Interviewer: We start with a 63-residue minibinder against ClpS, the ATP-dependent Clp protease adapter from Rhodobacterales. How does it sit?

Target: MALPLGNTRSMLSNVTLMADRKDNDDNDVGVALDVKPKTKRPPLYKVMILNDDFTPMEFVVMVLERFFGMSHAQSFELMLTVHKKGLAVVGVYSHEIAETKVAQVMDFAQRHQHPLQCTMEKE

Starting design: MITRRDIAEILAMARVFLRLLAEAIESGDLDEIEEAIRLPRKYMPAYLRRKLEEIRERARRRQ

Predicted structure:
């Protein structure tokens, strides 16, 4: 999909210049520099637990122990952060693992009839 | 018999509440200080009773 560059200076860049005529290799020494380093590390996602007024403290602690592998003290301290700050990050994972963690927590809370919310967002 | 792991777990909980209190005192926020006093009073007695009962139950099973 080409943008109509005809106009503009490429943005800046021009390009450097151009790419074009020629099947000519646009062969600056900088060409190997990966003009668009888009193959960076895979994105990671924060998984978060949100505060609510109805889920018992002990349930939140159990969720953190069971699904996130935290010790009891770590879980309690993170639960306090959720209470005080409204939410807390409980782990950072690949997209697929974060989705699995969110689903596990949401299913577990629903089965135990608690409104606890777990969500994810790109880090 | 109480194990080193049991001691470490109980001490870790005590440290959570000590950190909460220290942070509240440093903030100077009286509501935070009151919360840092109230929470361990509410939580620790039940926690310690459960923990001690677990330890006693383990000891009975070994006999």
């Amino acid at each position: 999909m080409a943008l109509p560059l005809g106009n503009t200076r490429s943005m800046l860049s021009n390009v450097t210049l151009m790419a074009d005529r020629k099947d000519n290799d646009d062969n600056d020494v900088g060409v190997a520099l990966d003009v668009k380093p888009k193959t960076k590390r895979p994105p990671l996602y924060k998984v978060m637990i949100l505060n609510d007024d109805f889920t018992p403290m002990e349930f939140v602690v159990m969720v953190l122990e069971r699904f996130f592998g935290m010790s009891h003290a770590q879980s309690f301290e993170l639960m306090l952060t959720v209470h005080k700050k409204g939410l807390a990050v409980v782990g950072v994972y690949s997209h697929e693992i974060a989705e699995t963690k969110v689903a596990q927590v949401m299913d577990f809370a629903q089965r135990h009839q608690h409104p606890l919310q777990c969500t994810m967002e790109k880090e | 018999m109480i194990t080193r792991r049991d001691i470490a777990e109980i001490l870790a909980m005590a440290r959570v509440f000590l950190r909460l209190l220290a942070e509240a005192i440093e903030s100077g926020d009286l509501d935070e200080i009151e919360e840092a006093i109230r929470l361990p009073r509410k939580y620790m007695p039940a926690y310690l009773r459960r923990k001690l009962e677990e330890i006693r139950e383990r000891a009975r099973r070994r006999q």

Designer: Two binder helices lie against a helical patch of the target. On helix 1, M13 rests against target H72, A73 and F76, V16 against A73 and E77, and F17 against F76, while R19 forms a salt bridge with E77. On helix 2, Y43 meets target M57 and F76, and Y47 meets H72. Every structure and binding effect here is computed, not measured.

Interviewer: What does the binder change E23K do?

Designer: It is predicted to be very damaging. E23, on helix 1, has no stable target contact, yet the lysine variant cannot be placed reliably. The contacts don't explain why.

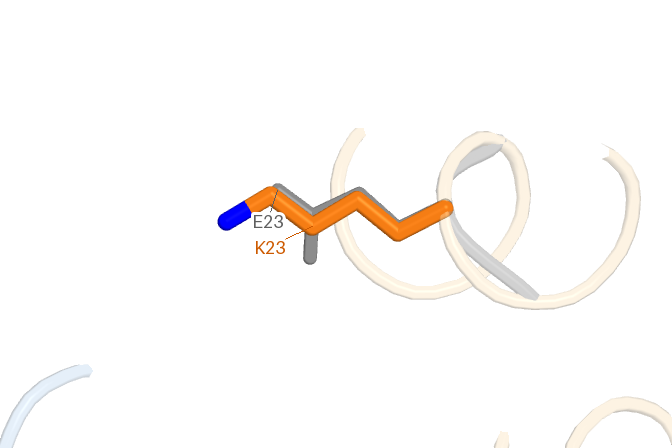
E23K overlaid on the earlier pose, with the old side chain gray, the new orange, and no target residue (otherwise blue) near enough to draw. Only one of the repeated predictions is pictured each time, with dashes for its possible hydrogen bonds; the description keeps to bonds found in a majority of the models.

Interviewer: And R19H?

Designer: Predicted affinity falls sharply, and the binding position becomes uncertain. Histidine, shorter and mostly neutral, probably cannot replace arginine's salt bridge to target E77.

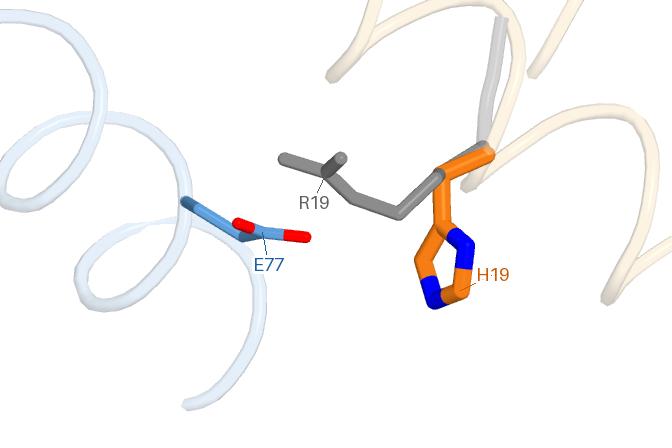
R19H overlaid on the earlier pose, beside target E77.

Interviewer: What about R50I, on helix 2?

Designer: It scores far below the starting design. R50 makes no lasting target contact, so no lost interaction accounts for the variant's uncertain placement.

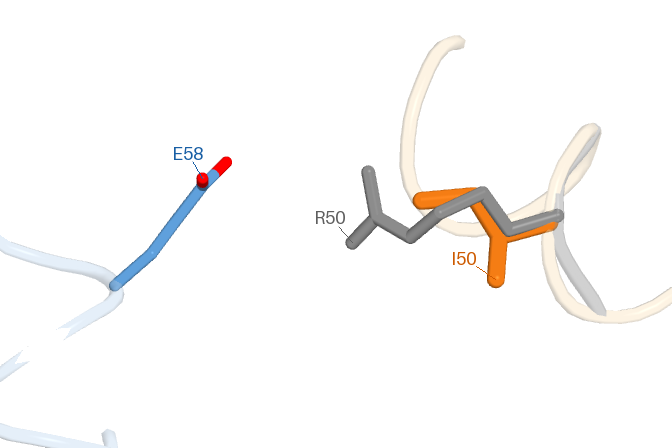
R50I overlaid on the earlier pose, with target E58.

Interviewer: How does L20E fare?

Designer: It is predicted to be tolerated. Leucine only grazes target L80 and K84, whereas glutamate lies against L80 and forms a salt bridge with K84. The cost of shedding water from a charge may offset that gain.

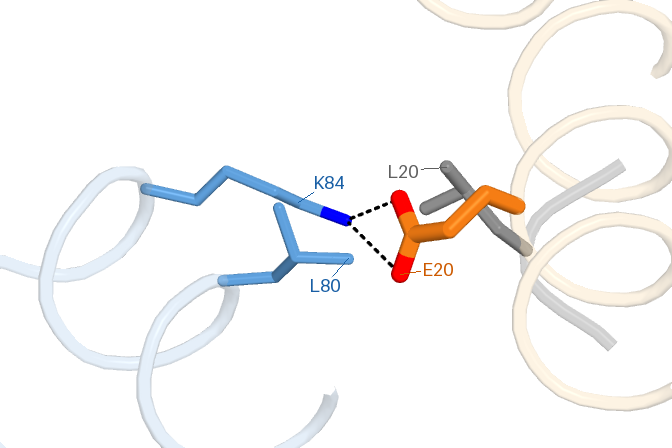
L20E with target L80 and K84.

Interviewer: The next round pairs M13I with F17R.

Designer: That is expected to be a much weaker binder, with no dependable placement. Both original residues cover target F76, and M13 also reaches H72 and A73. Branching or charge could disturb this packing, but the effects aren't separated.

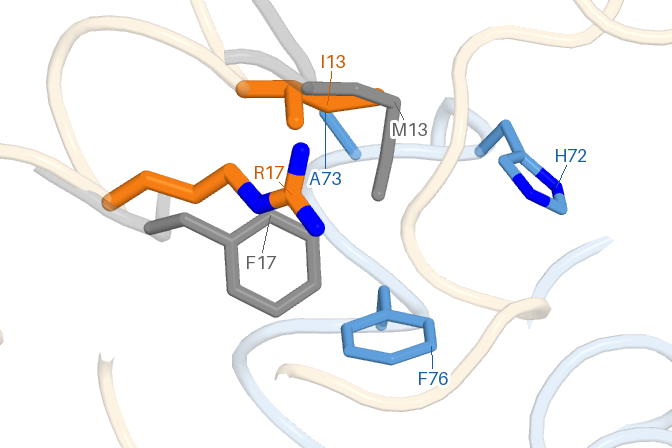
M13I and F17R overlaid on the earlier pose, with target H72, A73 and F76.

Interviewer: And F17K alone?

Designer: Predicted affinity holds about level. Lysine only brushes target F76, but binder V16 now meets that ring, and binder L39 reaches target M57 and L80, perhaps compensating. We still keep the starting design.

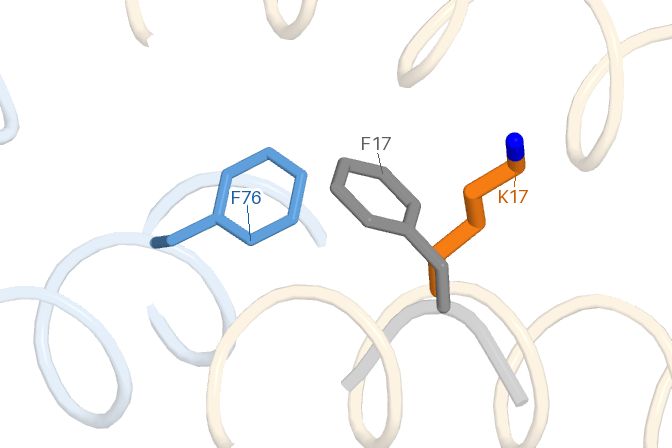
F17K beside target F76.

Interviewer: What comes of P40Y?

Designer: It scores about the same and isn't kept. Neither proline nor tyrosine at this helix 2 position engages the target steadily.

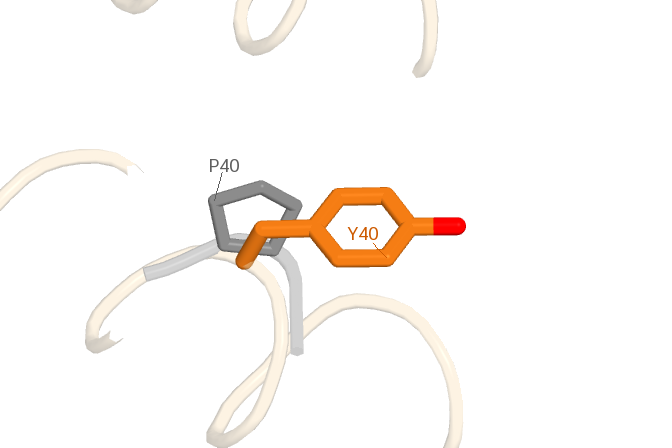
P40Y, with no target residue near enough to draw.

Interviewer: How about V16Y?

Designer: Predicted affinity drops steeply, and the model no longer settles on a placement. Valine fits against target A73 and E77, where a large ring probably lacks room.

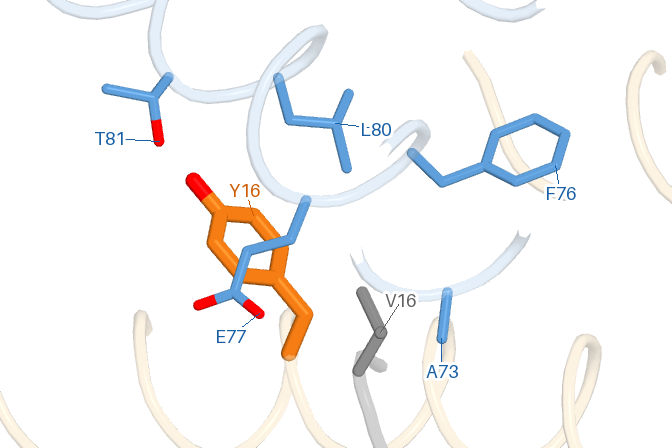
V16Y overlaid on the earlier pose, with target A73, F76, E77, L80 and T81.

Interviewer: And A12L, a turn earlier on that helix?

Designer: It is predicted to be severely damaging. Alanine just skims target A73, and with leucine the arrangement becomes unreliable. The added bulk may hold the helices apart.

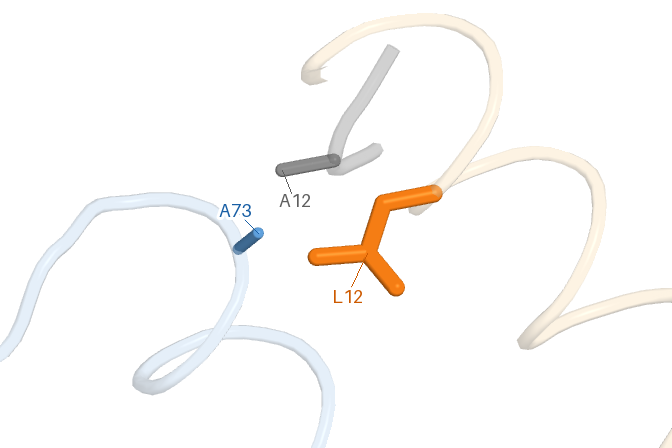
A12L overlaid on the earlier pose, beside target A73.

Interviewer: What does L18A do?

Designer: It scores above the starting design and becomes the best design so far. Neither side chain at this helix 1 position has a stable target contact, so the interface offers no direct explanation.

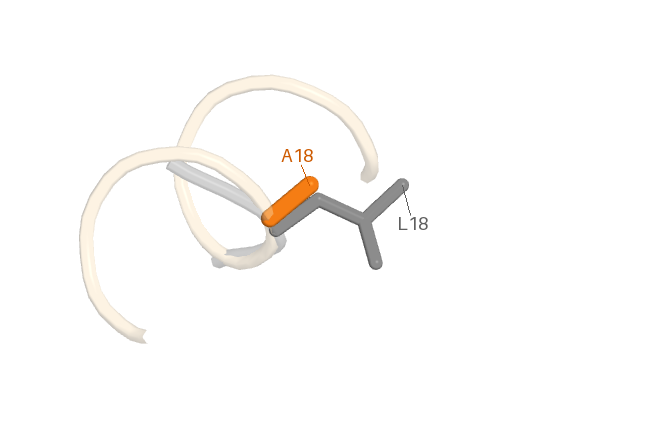
L18A, with the old binder overlaid on the new pose and no target residue near enough to draw.

Interviewer: On that background, what about L20Y with L30P?

Designer: Predicted affinity rises greatly, and both are carried forward. L20 now rests on target L80, and tyrosine extends the contact to K84, its broad ring plausibly suiting both side chains' hydrocarbon parts. Position 30, on helix 2, stays off the target, though binder E35 gains packing and a hydrogen bond with target H83. Neither change can take sole credit.

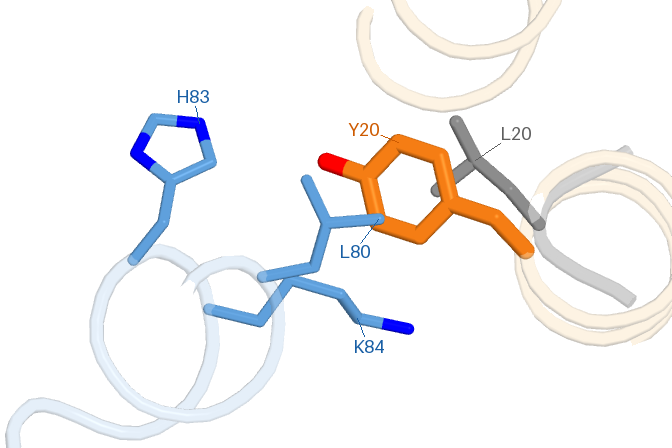
L20Y with target L80, H83 and K84.

Interviewer: Then F17I with E23N?

Designer: The pair is predicted to be advantageous, giving a new best design so far. Isoleucine keeps a nonpolar contact with target F76, and position 23 still only grazes target K84. Binder E9, V16 and L39 gain contacts with target H72, F76 and L80 respectively, while Y20 loses K84. The helices may seat better, through either change or both.

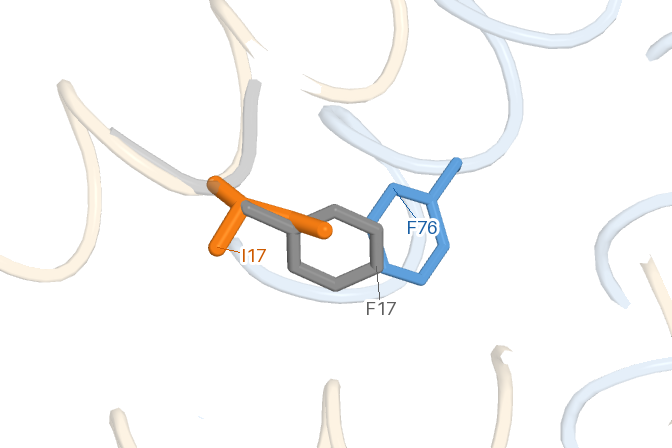
F17I beside target F76.

Interviewer: What happens with N23Q and P40A?

Designer: Together they score below the best design so far. Glutamine skims target K84 as asparagine does, while alanine gives up proline's faint touch on F76. Binder Y20 regains K84, but E9, L39 and K42 lose target H72, H83 and M57 respectively, which may outweigh it.

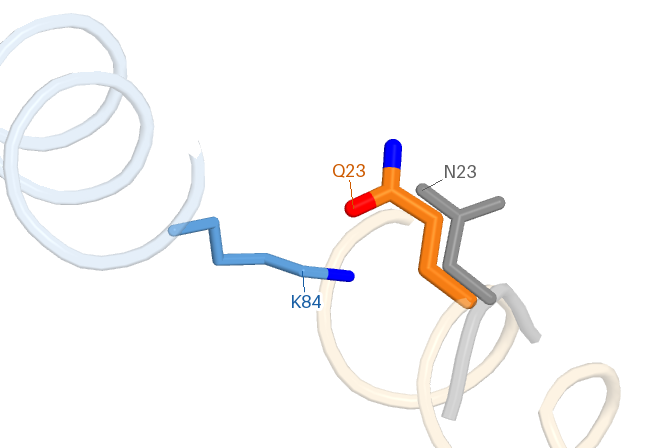
N23Q near target K84, with the old binder overlaid on the new pose.

Interviewer: And E9G with A12D?

Designer: They are predicted to be tolerated, though they aren't kept. Glycine drops the contact with target H72, and aspartate grazes A73 as alanine does. E9's contact looks dispensable, at least in this pairing.

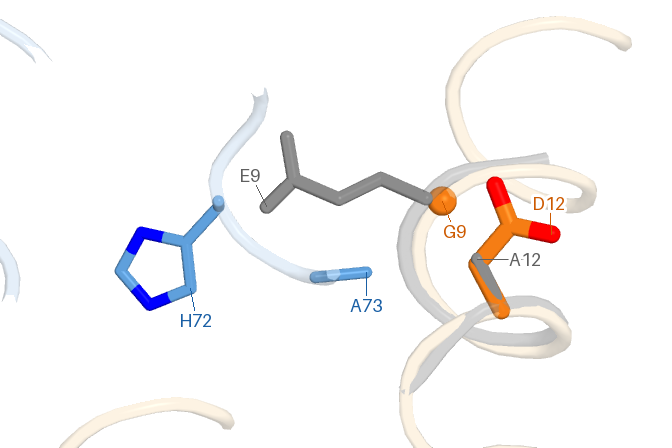
E9G and A12D with target H72 and A73.

Interviewer: How do A12F and E32D fare?

Designer: This variant is expected to be a far weaker binder. Phenylalanine presses on target A73, and position 32 goes from brushing target K84 to a salt bridge with it. However, binder V16 loses A73 and E9 loses H72. As with A12L, bulk may displace helix 1, though E32D could contribute.

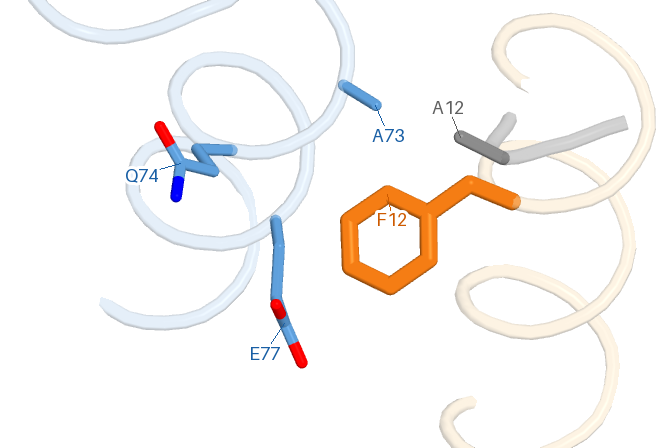
A12F with target A73, Q74 and E77.

Interviewer: What about M13V with L39F?

Designer: Predicted affinity falls a long way. Valine keeps target A73 and F76 but misses H72, which the longer methionine reaches. Phenylalanine keeps M57 and L80 and trades H83 for F76. Binder Y20 regains K84, but V16 loses A73, and Y43 loses M57 and E58. Lost reach or crowding could be responsible.

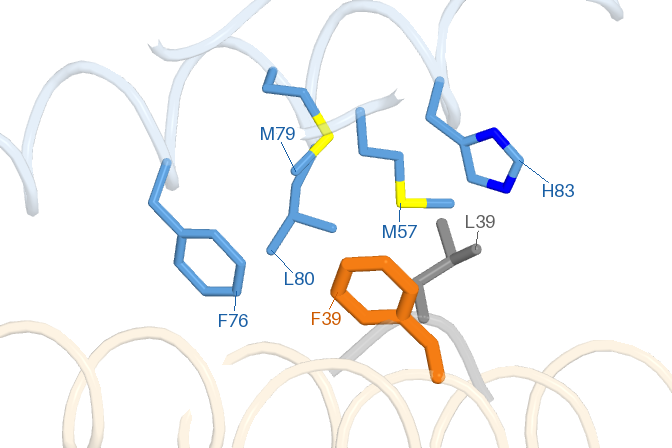
L39F with target M57, F76, M79, L80 and H83.

Interviewer: And I17L with A46L?

Designer: They score far below the best design so far. Position 17 still meets target F76, while position 46, on helix 2, loses its light touch on E58. Binder Y20 gains K84 and L39 swaps H83 for F76, but E9 loses H72 and V16 loses F76. The fit seems to shift, with neither change singled out.

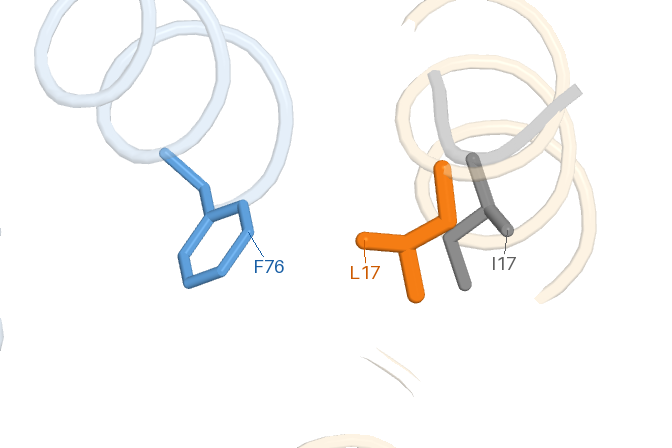
I17L beside target F76, with the old binder overlaid on the new pose.

Interviewer: Which design comes out best overall?

Designer: The one carrying F17I, L18A, L20Y, E23N and L30P. It scores far above the start, and its interface is predicted with confidence.

Final design: MITRRDIAEILAMARVIARYLANAIESGDPDEIEEAIRLPRKYMPAYLRRKLEEIRERARRRQ

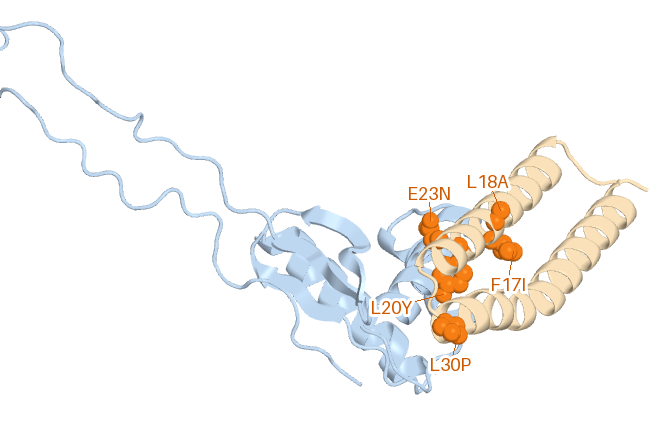
The final complex, with the target pale blue, the binder pale orange, and side chains differing from the start as orange spheres.

Interviewer: So what does this target want from a binder?

Designer: The predictions favor nonpolar cover around target F76: flexible methionine at binder position 13, compact valine at 16 and isoleucine at 17, although 17 tolerates lysine in the starting design. They favor arginine at 19 for target E77, and the design with tyrosine at 20 against L80.

On binder helix 2, L39 covers target M57, L80 and H83, and K42 adds to M57. Y43 spans M57, E58, V61 and F76 and hydrogen-bonds to H72, which binder Y47 and E9 also touch. Position 43 is never varied, nor are 42 and 47, so their support comes from the structure alone.

The predictions argue against bulky hydrophobic residues at binder position 12, a large ring at 16 and histidine at 19, and less directly against branched residues at 13 or phenylalanine at 39. E23K and R50I also fare badly despite replacing residues with no stable target contact, and an added salt bridge to target K84 does not guarantee higher predicted affinity.